# Substitutions in a minibinder against a bacterial protein kinase domain-containing protein

The target is a bacterial protein annotated as containing a protein kinase domain, and the sequence used here may be just one domain of it.

Target sequence: MVHDGQLLAVFNSAHRVMKAENILKKNGITILLIPAPRALSTDCGLAIRFNGDLLDTVLQELTSENLLPAIIYRKISDSNYEPIWKP

The site combines one face of a helix, neighbouring strand residues and the loops beside them. A helical minibinder of 64 residues is modelled against it.

Starting binder sequence: SVARYMLMILEAYKPGKDFKKKVKLLEKFAEGKISLEEVLDFLKKEYDEKEFENIKKNIEELVN

All structures and outcomes here are computed predictions, untested by experiment.

On the target, the helix contributes Ala14, His15, Met18, Glu21 and Lys25. The strands present the hydrophobic Leu33, Pro35 and Leu46, while a loop that includes Arg38, Asp43, Cys44 and Gly45 offers backbone groups for hydrogen bonding. The starting binder lays its first helix across the strand residues and brings its fourth helix against target Ala14, Met18 and Cys44.

Every substitution is in the binder. Each mutant is made from the reference, meaning the best design so far, and is compared with it. The starting design is the first reference.

## p.Arg4His + p.Tyr5Phe

This mutant is far inferior by the score. In the reference, both first-helix residues engage target Glu21: Arg4 through a salt bridge and Tyr5 through a hydrogen bond. The tyrosine also rests against target Met18 and Leu33. Histidine is shorter than arginine and mostly neutral, and phenylalanine has no hydroxyl, so both polar links are probably lost. The mutant cannot be placed reliably on the target, and the two effects cannot be separated.

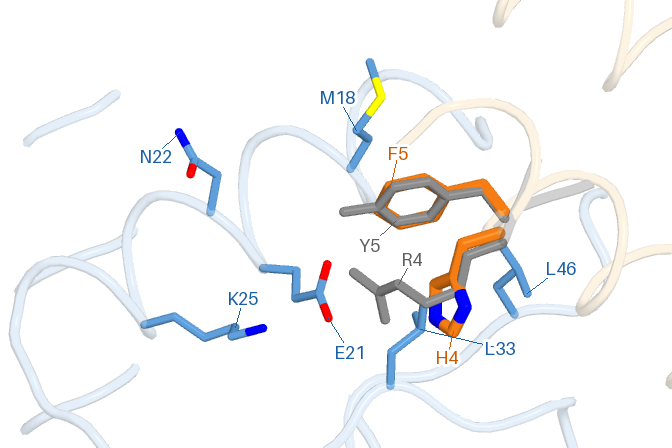
The p.Arg4His + p.Tyr5Phe substitutions near target Met18, Glu21, Lys25 and Leu33, with old side chains in gray, new ones in orange and target residues in blue. Throughout, dashed lines are the polar contacts of just the one model drawn; the text follows the consensus of the predictions, so the two can differ.

## p.Tyr5Phe + p.Met8Leu

The score puts this pair about level with the reference, which stays in place. Binder Phe5 keeps target Met18 and Leu33 as neighbours but loses Glu21. One turn along the helix, Leu8 retains the methionine's contacts with target Leu33 and Pro35 and exchanges Ile34 for Leu46. Binder Glu61 also gains a hydrogen bond to the backbone of target Ala14. Both substitutions could be neutral, or one could offset the other.

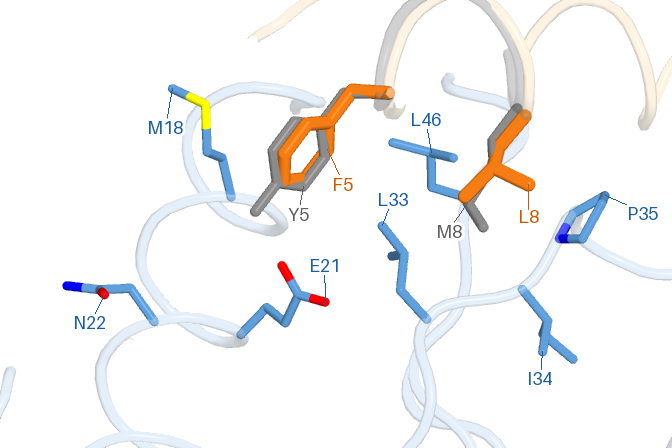
Binder p.Tyr5Phe + p.Met8Leu beside target Met18, Glu21, Leu33, Ile34, Pro35 and Leu46.

## p.Tyr5Phe + p.Ala12Glu

By the score, this combination is far inferior. No dependable model of its complex emerges. In the reference, Ala12 of the binder's first helix sits against target Pro35 and Gly45, where a long, charged glutamate would plausibly be both crowded and poorly solvated. The missing hydroxyl at binder position 5 may add to the damage.

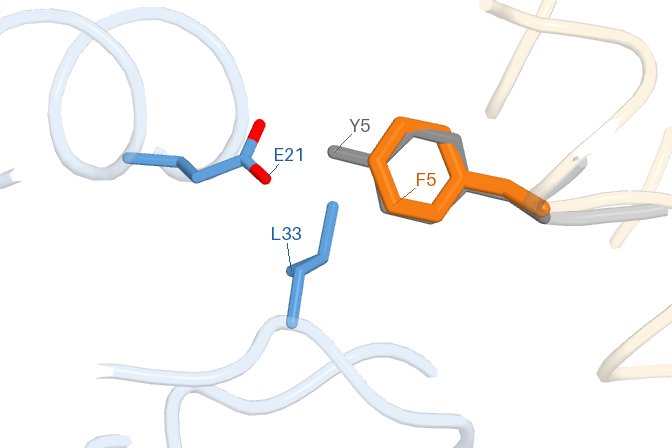
The p.Tyr5Phe substitution with target Glu21 and Leu33, the old binder being laid onto the new pose.

## p.Met8Leu

On its own, p.Met8Leu is superior by the score and becomes the reference. The leucine again touches target Leu33, Pro35 and Leu46, where methionine touches Leu33, Ile34 and Pro35. A branched, less flexible side chain seems to fit this hydrophobic patch better. Since the same substitution brings no gain alongside p.Tyr5Phe, the comparison suggests that the hydrogen bond from binder Tyr5 to target Glu21 is worth keeping.

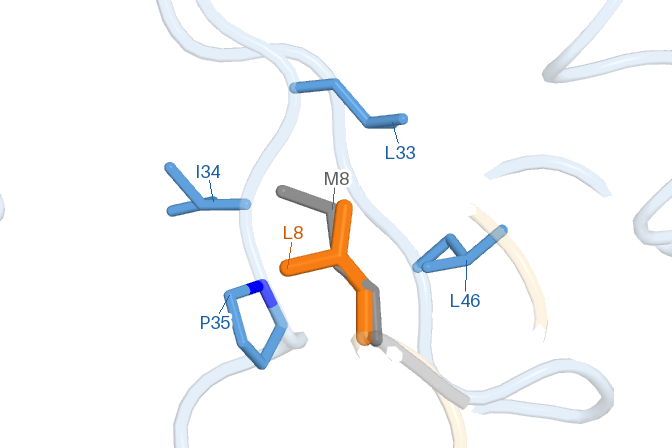
Binder p.Met8Leu among target Leu33, Ile34, Pro35 and Leu46.

## p.Asn58Glu

Glutamate at this fourth-helix position is inferior by the score, so asparagine stays. Binder Asn58 bridges two parts of the site, hydrogen bonding to the backbones of target Ala14 and Asp43 while lying against Ala14 and Cys44. Glu58 keeps the Cys44 contact but bonds to the backbone of target Gly45 instead. An amide can both donate and accept hydrogen bonds, whereas a carboxylate only accepts. That difference, together with the extra length, probably breaks the bridge.

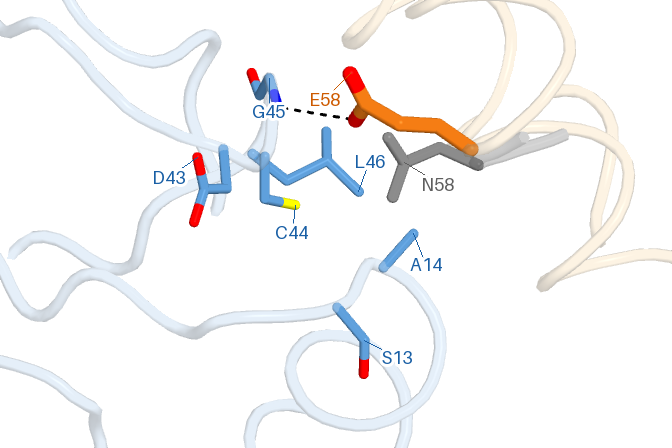
The p.Asn58Glu substitution next to target Ala14, Asp43, Cys44 and Gly45.

## p.Glu61Ser

The serine mutant proves superior by the score and is carried forward. Glu61, in the binder's fourth helix, only grazes target Ser13, Ala14 and His15, whereas Ser61 forms a hydrogen bond to the His15 backbone. The new bond may help, as may simply having a shorter side chain near the start of the target helix.

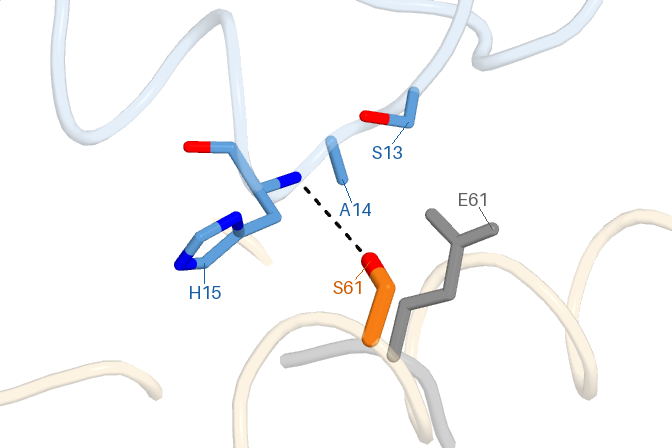
Binder p.Glu61Ser facing target Ser13, Ala14 and His15.

## p.Lys17Glu + p.Asn54Ile

Together these substitutions are superior by the score, and both enter the reference. The contacts do little to explain why. Binder position 17 lies in a loop and has no consistent contact with the target as either lysine or glutamate. In the fourth helix, Asn54 brushes target Asp43, and Ile54 brushes both Asp43 and Cys44. Extra hydrophobic surface at the rim or the altered charge could contribute, but neither substitution is tested alone.

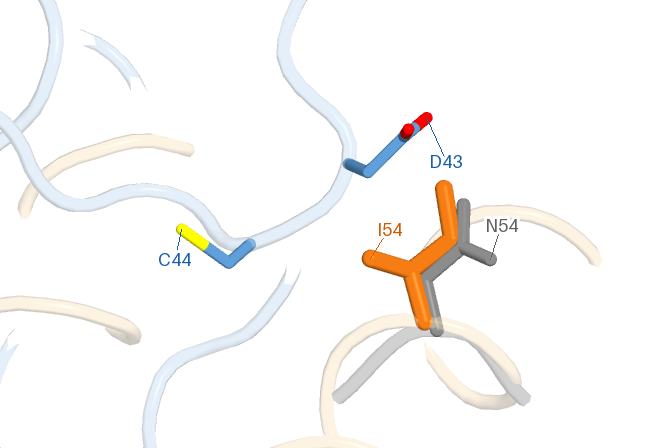
The p.Asn54Ile substitution beside target Asp43 and Cys44.

## p.Val2Arg + p.Leu8Gln

This mutant is inferior by a wide margin in the score. Its position on the target is uncertain, so only the old contacts offer guidance. Binder Val2 makes glancing contact with target Met18, while Leu8 occupies the patch formed by target Leu33, Pro35 and Leu46. Placing a polar amide in that patch is a likely cost, although the added arginine may also matter.

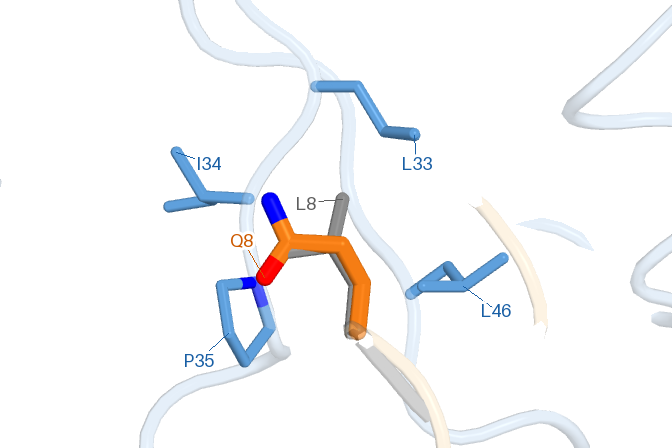
Binder p.Leu8Gln with target Leu33, Ile34, Pro35 and Leu46.

## p.Asn58Asp + p.Leu62Phe

The score rates this fourth-helix pair far inferior. The prediction gives no trustworthy arrangement of the two chains. Aspartate matches the size of binder Asn58 but cannot donate a hydrogen bond, and it would bring negative charge near target Asp43. Phenylalanine adds bulk where binder Leu62 meets target Ala14 and Met18. Either change could disrupt this end of the interface.

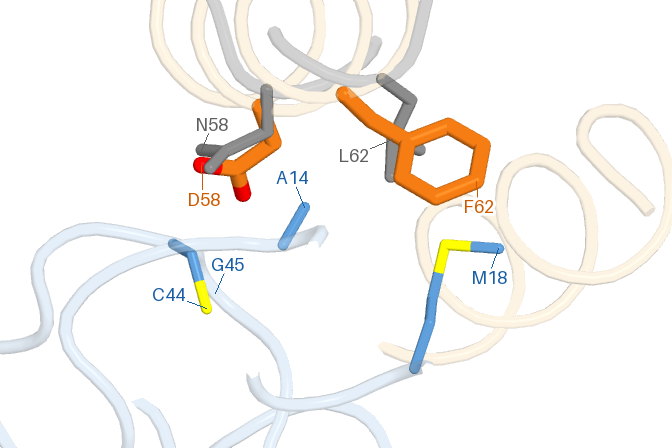
The p.Asn58Asp + p.Leu62Phe substitutions near target Ala14, Met18, Cys44 and Gly45, with the old binder superimposed on the new pose.

## p.Leu62Phe

Taken alone, p.Leu62Phe is still far inferior by the score. Binder Phe62 touches target Ala14 and Met18 just as leucine does, so its partners do not account for the loss. A flat, rigid ring may fit this helical surface less well. The substitution is enough to cause a large drop, which leaves the separate effect of p.Asn58Asp unknown.

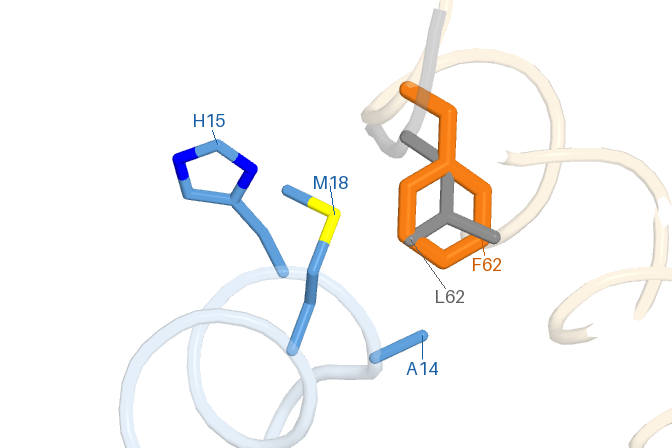
Binder p.Leu62Phe against target Ala14, His15 and Met18.

## p.Tyr13Ile + p.Ile54Arg

These two substitutions give a mutant that is inferior by the score, and neither is kept. In the current reference, Tyr13 at the end of the binder's first helix lightly touches target Arg38, Thr42, Cys44 and Gly45, but Ile13 makes no lasting contact. Binder Arg54 gains a hydrogen bond to the backbone of target Thr42. Reduced coverage of the target loop may outweigh that bond, or the arginine may itself be unfavourable.

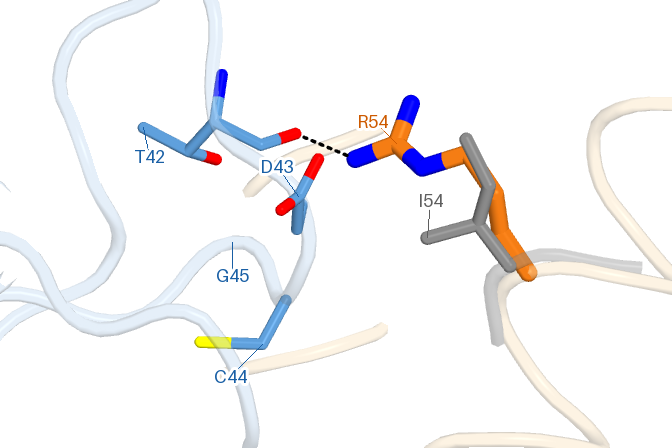
The p.Ile54Arg substitution alongside target Thr42, Asp43, Cys44 and Gly45.

## p.Glu11Ala + p.Leu62Met

Against the reference, this pair is inferior by the score. Both positions keep their partners: binder Ala11, in the first helix, lies against target Pro35, and Met62 against target Ala14 and Met18. Binder Tyr13 even gains contact with target Gly45, so the contacts leave the result unexplained. Alanine may cover the proline less fully, or flexible methionine may sit less snugly than leucine.

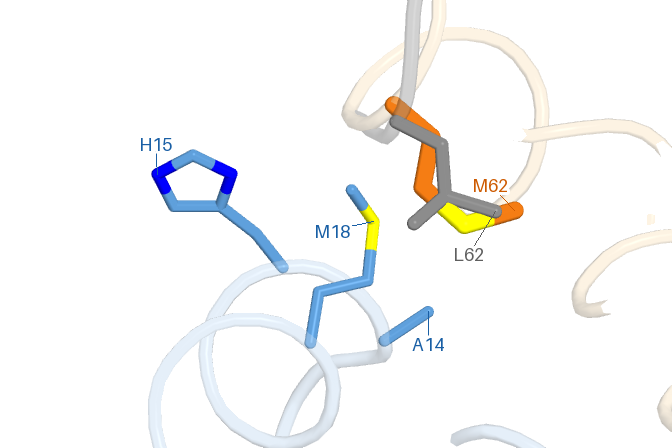
Binder p.Leu62Met near target Ala14, His15 and Met18.

## p.Ala3Leu + p.Ser61Asp

This mutant is superior by the score and takes over as the reference. Position 3, in the binder's first helix, has no stable target contact before or after. Binder Asp61 gives up the serine's hydrogen bond and only skims target Ser13 and His15. Elsewhere, binder Tyr13 settles against target Gly45, and binder Ile54 against target Cys44.

The serine's bond is evidently dispensable. Leucine might stabilise the binder helix, and a short acidic residue might suit the partial positive charge at the start of the target helix, but the gain cannot be assigned to either.

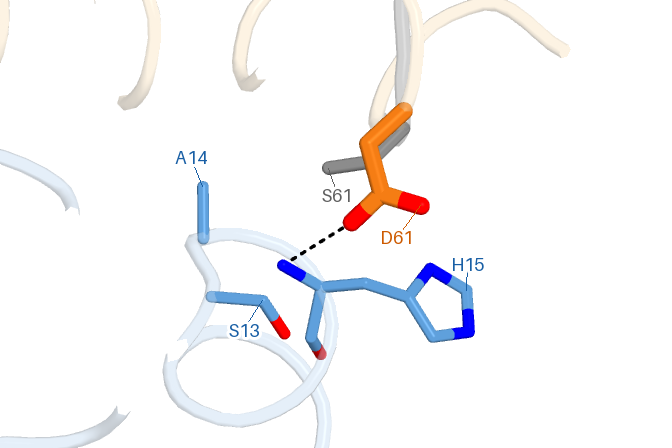
The p.Ser61Asp substitution by target Ser13, Ala14 and His15.

## p.Arg4Glu + p.Ala12Gln

The result is far inferior by the score. With no reliable placement for the mutant, the explanation rests on the reference. Reversing the charge of binder Arg4 would turn its salt bridge with target Glu21 into a repulsion, even though target Lys25 is nearby. Glutamine at binder position 12 would also need much more room than alanine beside target Pro35 and Gly45.

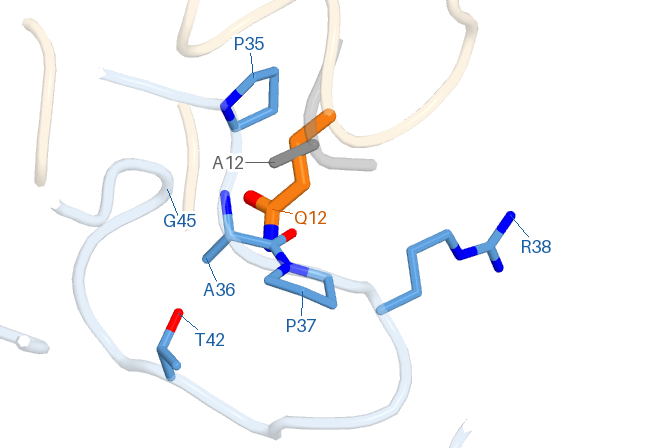
Binder p.Ala12Gln with target Pro35, Ala36, Arg38, Thr42 and Gly45.

## p.Ala12Tyr

Tyrosine here makes the design far inferior by the score. It reaches target Ala36, Arg38, Thr42 and Gly45 and hydrogen bonds to the Leu40 backbone, but loses the alanine's contact with Pro35. Binder Tyr13, Pro15 and Ile54 also lose their packing against target Gly45, Arg38 and Cys44, respectively. The large ring appears to prop the surfaces apart, gaining contacts at its neighbours' expense. A need for a small residue would also fit the glutamate and glutamine mutants at this position.

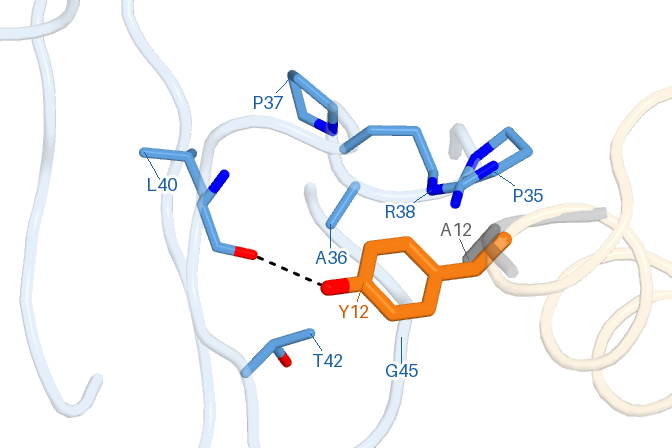
The p.Ala12Tyr substitution amid target Pro35, Ala36, Arg38, Leu40, Thr42 and Gly45.

## p.Lys14Met

By the score, this loop mutant is far inferior, and lysine is retained. Binder Lys14 has only marginal contact with target Arg38, and Met14 has none that persists. The larger changes are remote: binder Tyr5 leaves target Glu21 and Leu33 to touch Ala14 and bond to the Cys44 backbone, while binder Ile9 gains contact with target Gly45. This suggests that the first helix sits differently on the site, though the local contacts do not reveal why.

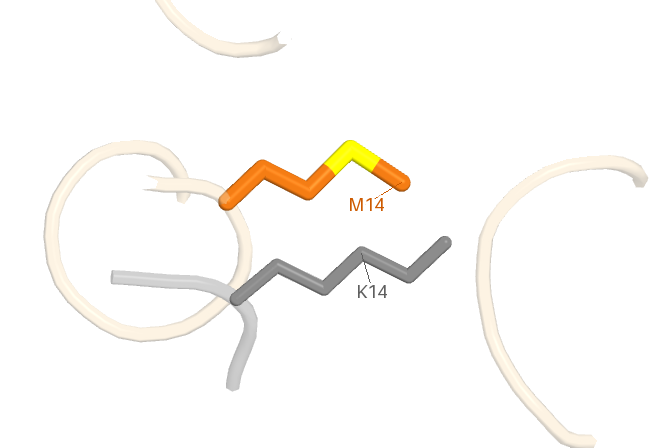
Binder p.Lys14Met with the old binder laid onto the new pose and no target residue close enough to be drawn.

## The design with p.Ala3Leu + p.Met8Leu + p.Lys17Glu + p.Asn54Ile + p.Glu61Asp

The best design overall is the reference established by p.Ala3Leu + p.Ser61Asp. It is far superior to the starting design by the score, and its interface is predicted with confidence.

Final binder sequence: SVLRYMLLILEAYKPGEDFKKKVKLLEKFAEGKISLEEVLDFLKKEYDEKEFEIIKKNIEDLVN

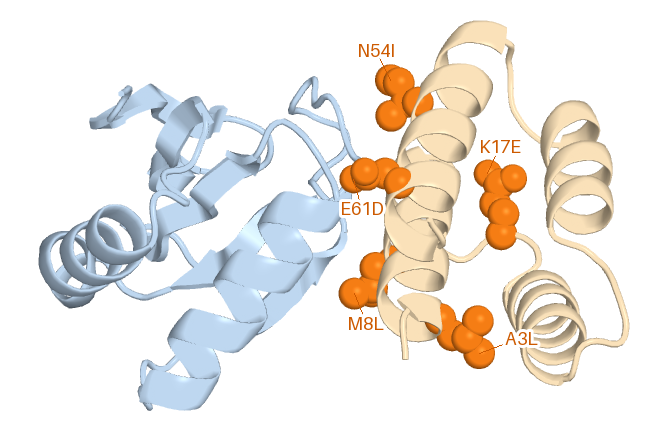
The whole final complex, with the target in pale blue, the binder in pale orange and the side chains that differ from the start as orange spheres.

## What this target wants from a binder

Along the binder's first helix, the predictions favour a hydrophobic centre with polar support. Leu8 covers target Leu33, Pro35 and Leu46, flanked by binder Ile9 and Glu11, while binder Arg4 and Tyr5 hold target Glu21. A small Ala12 appears to let binder Tyr13 and Pro15 reach the target loop around Arg38 and Gly45.

On the fourth helix, they favour the amide of Asn58 between the backbones of target Ala14 and Asp43, and leucine at position 62 against target Ala14 and Met18. At the rim, a short polar residue suits binder position 61. Binder Ile54, which lies against target Cys44, is supported only as part of a paired substitution, as are Leu3 and Glu17.

The clearest things to avoid in the binder are bulk at position 12, phenylalanine at 62, glutamate at 58 and methionine in place of Lys14. Paired substitutions also argue against a polar residue at 8, loss of the Tyr5 hydroxyl and removal of the positive charge at 4. Overall, the predictions favour preserving the close fit of both helices over adding contacts at any one position.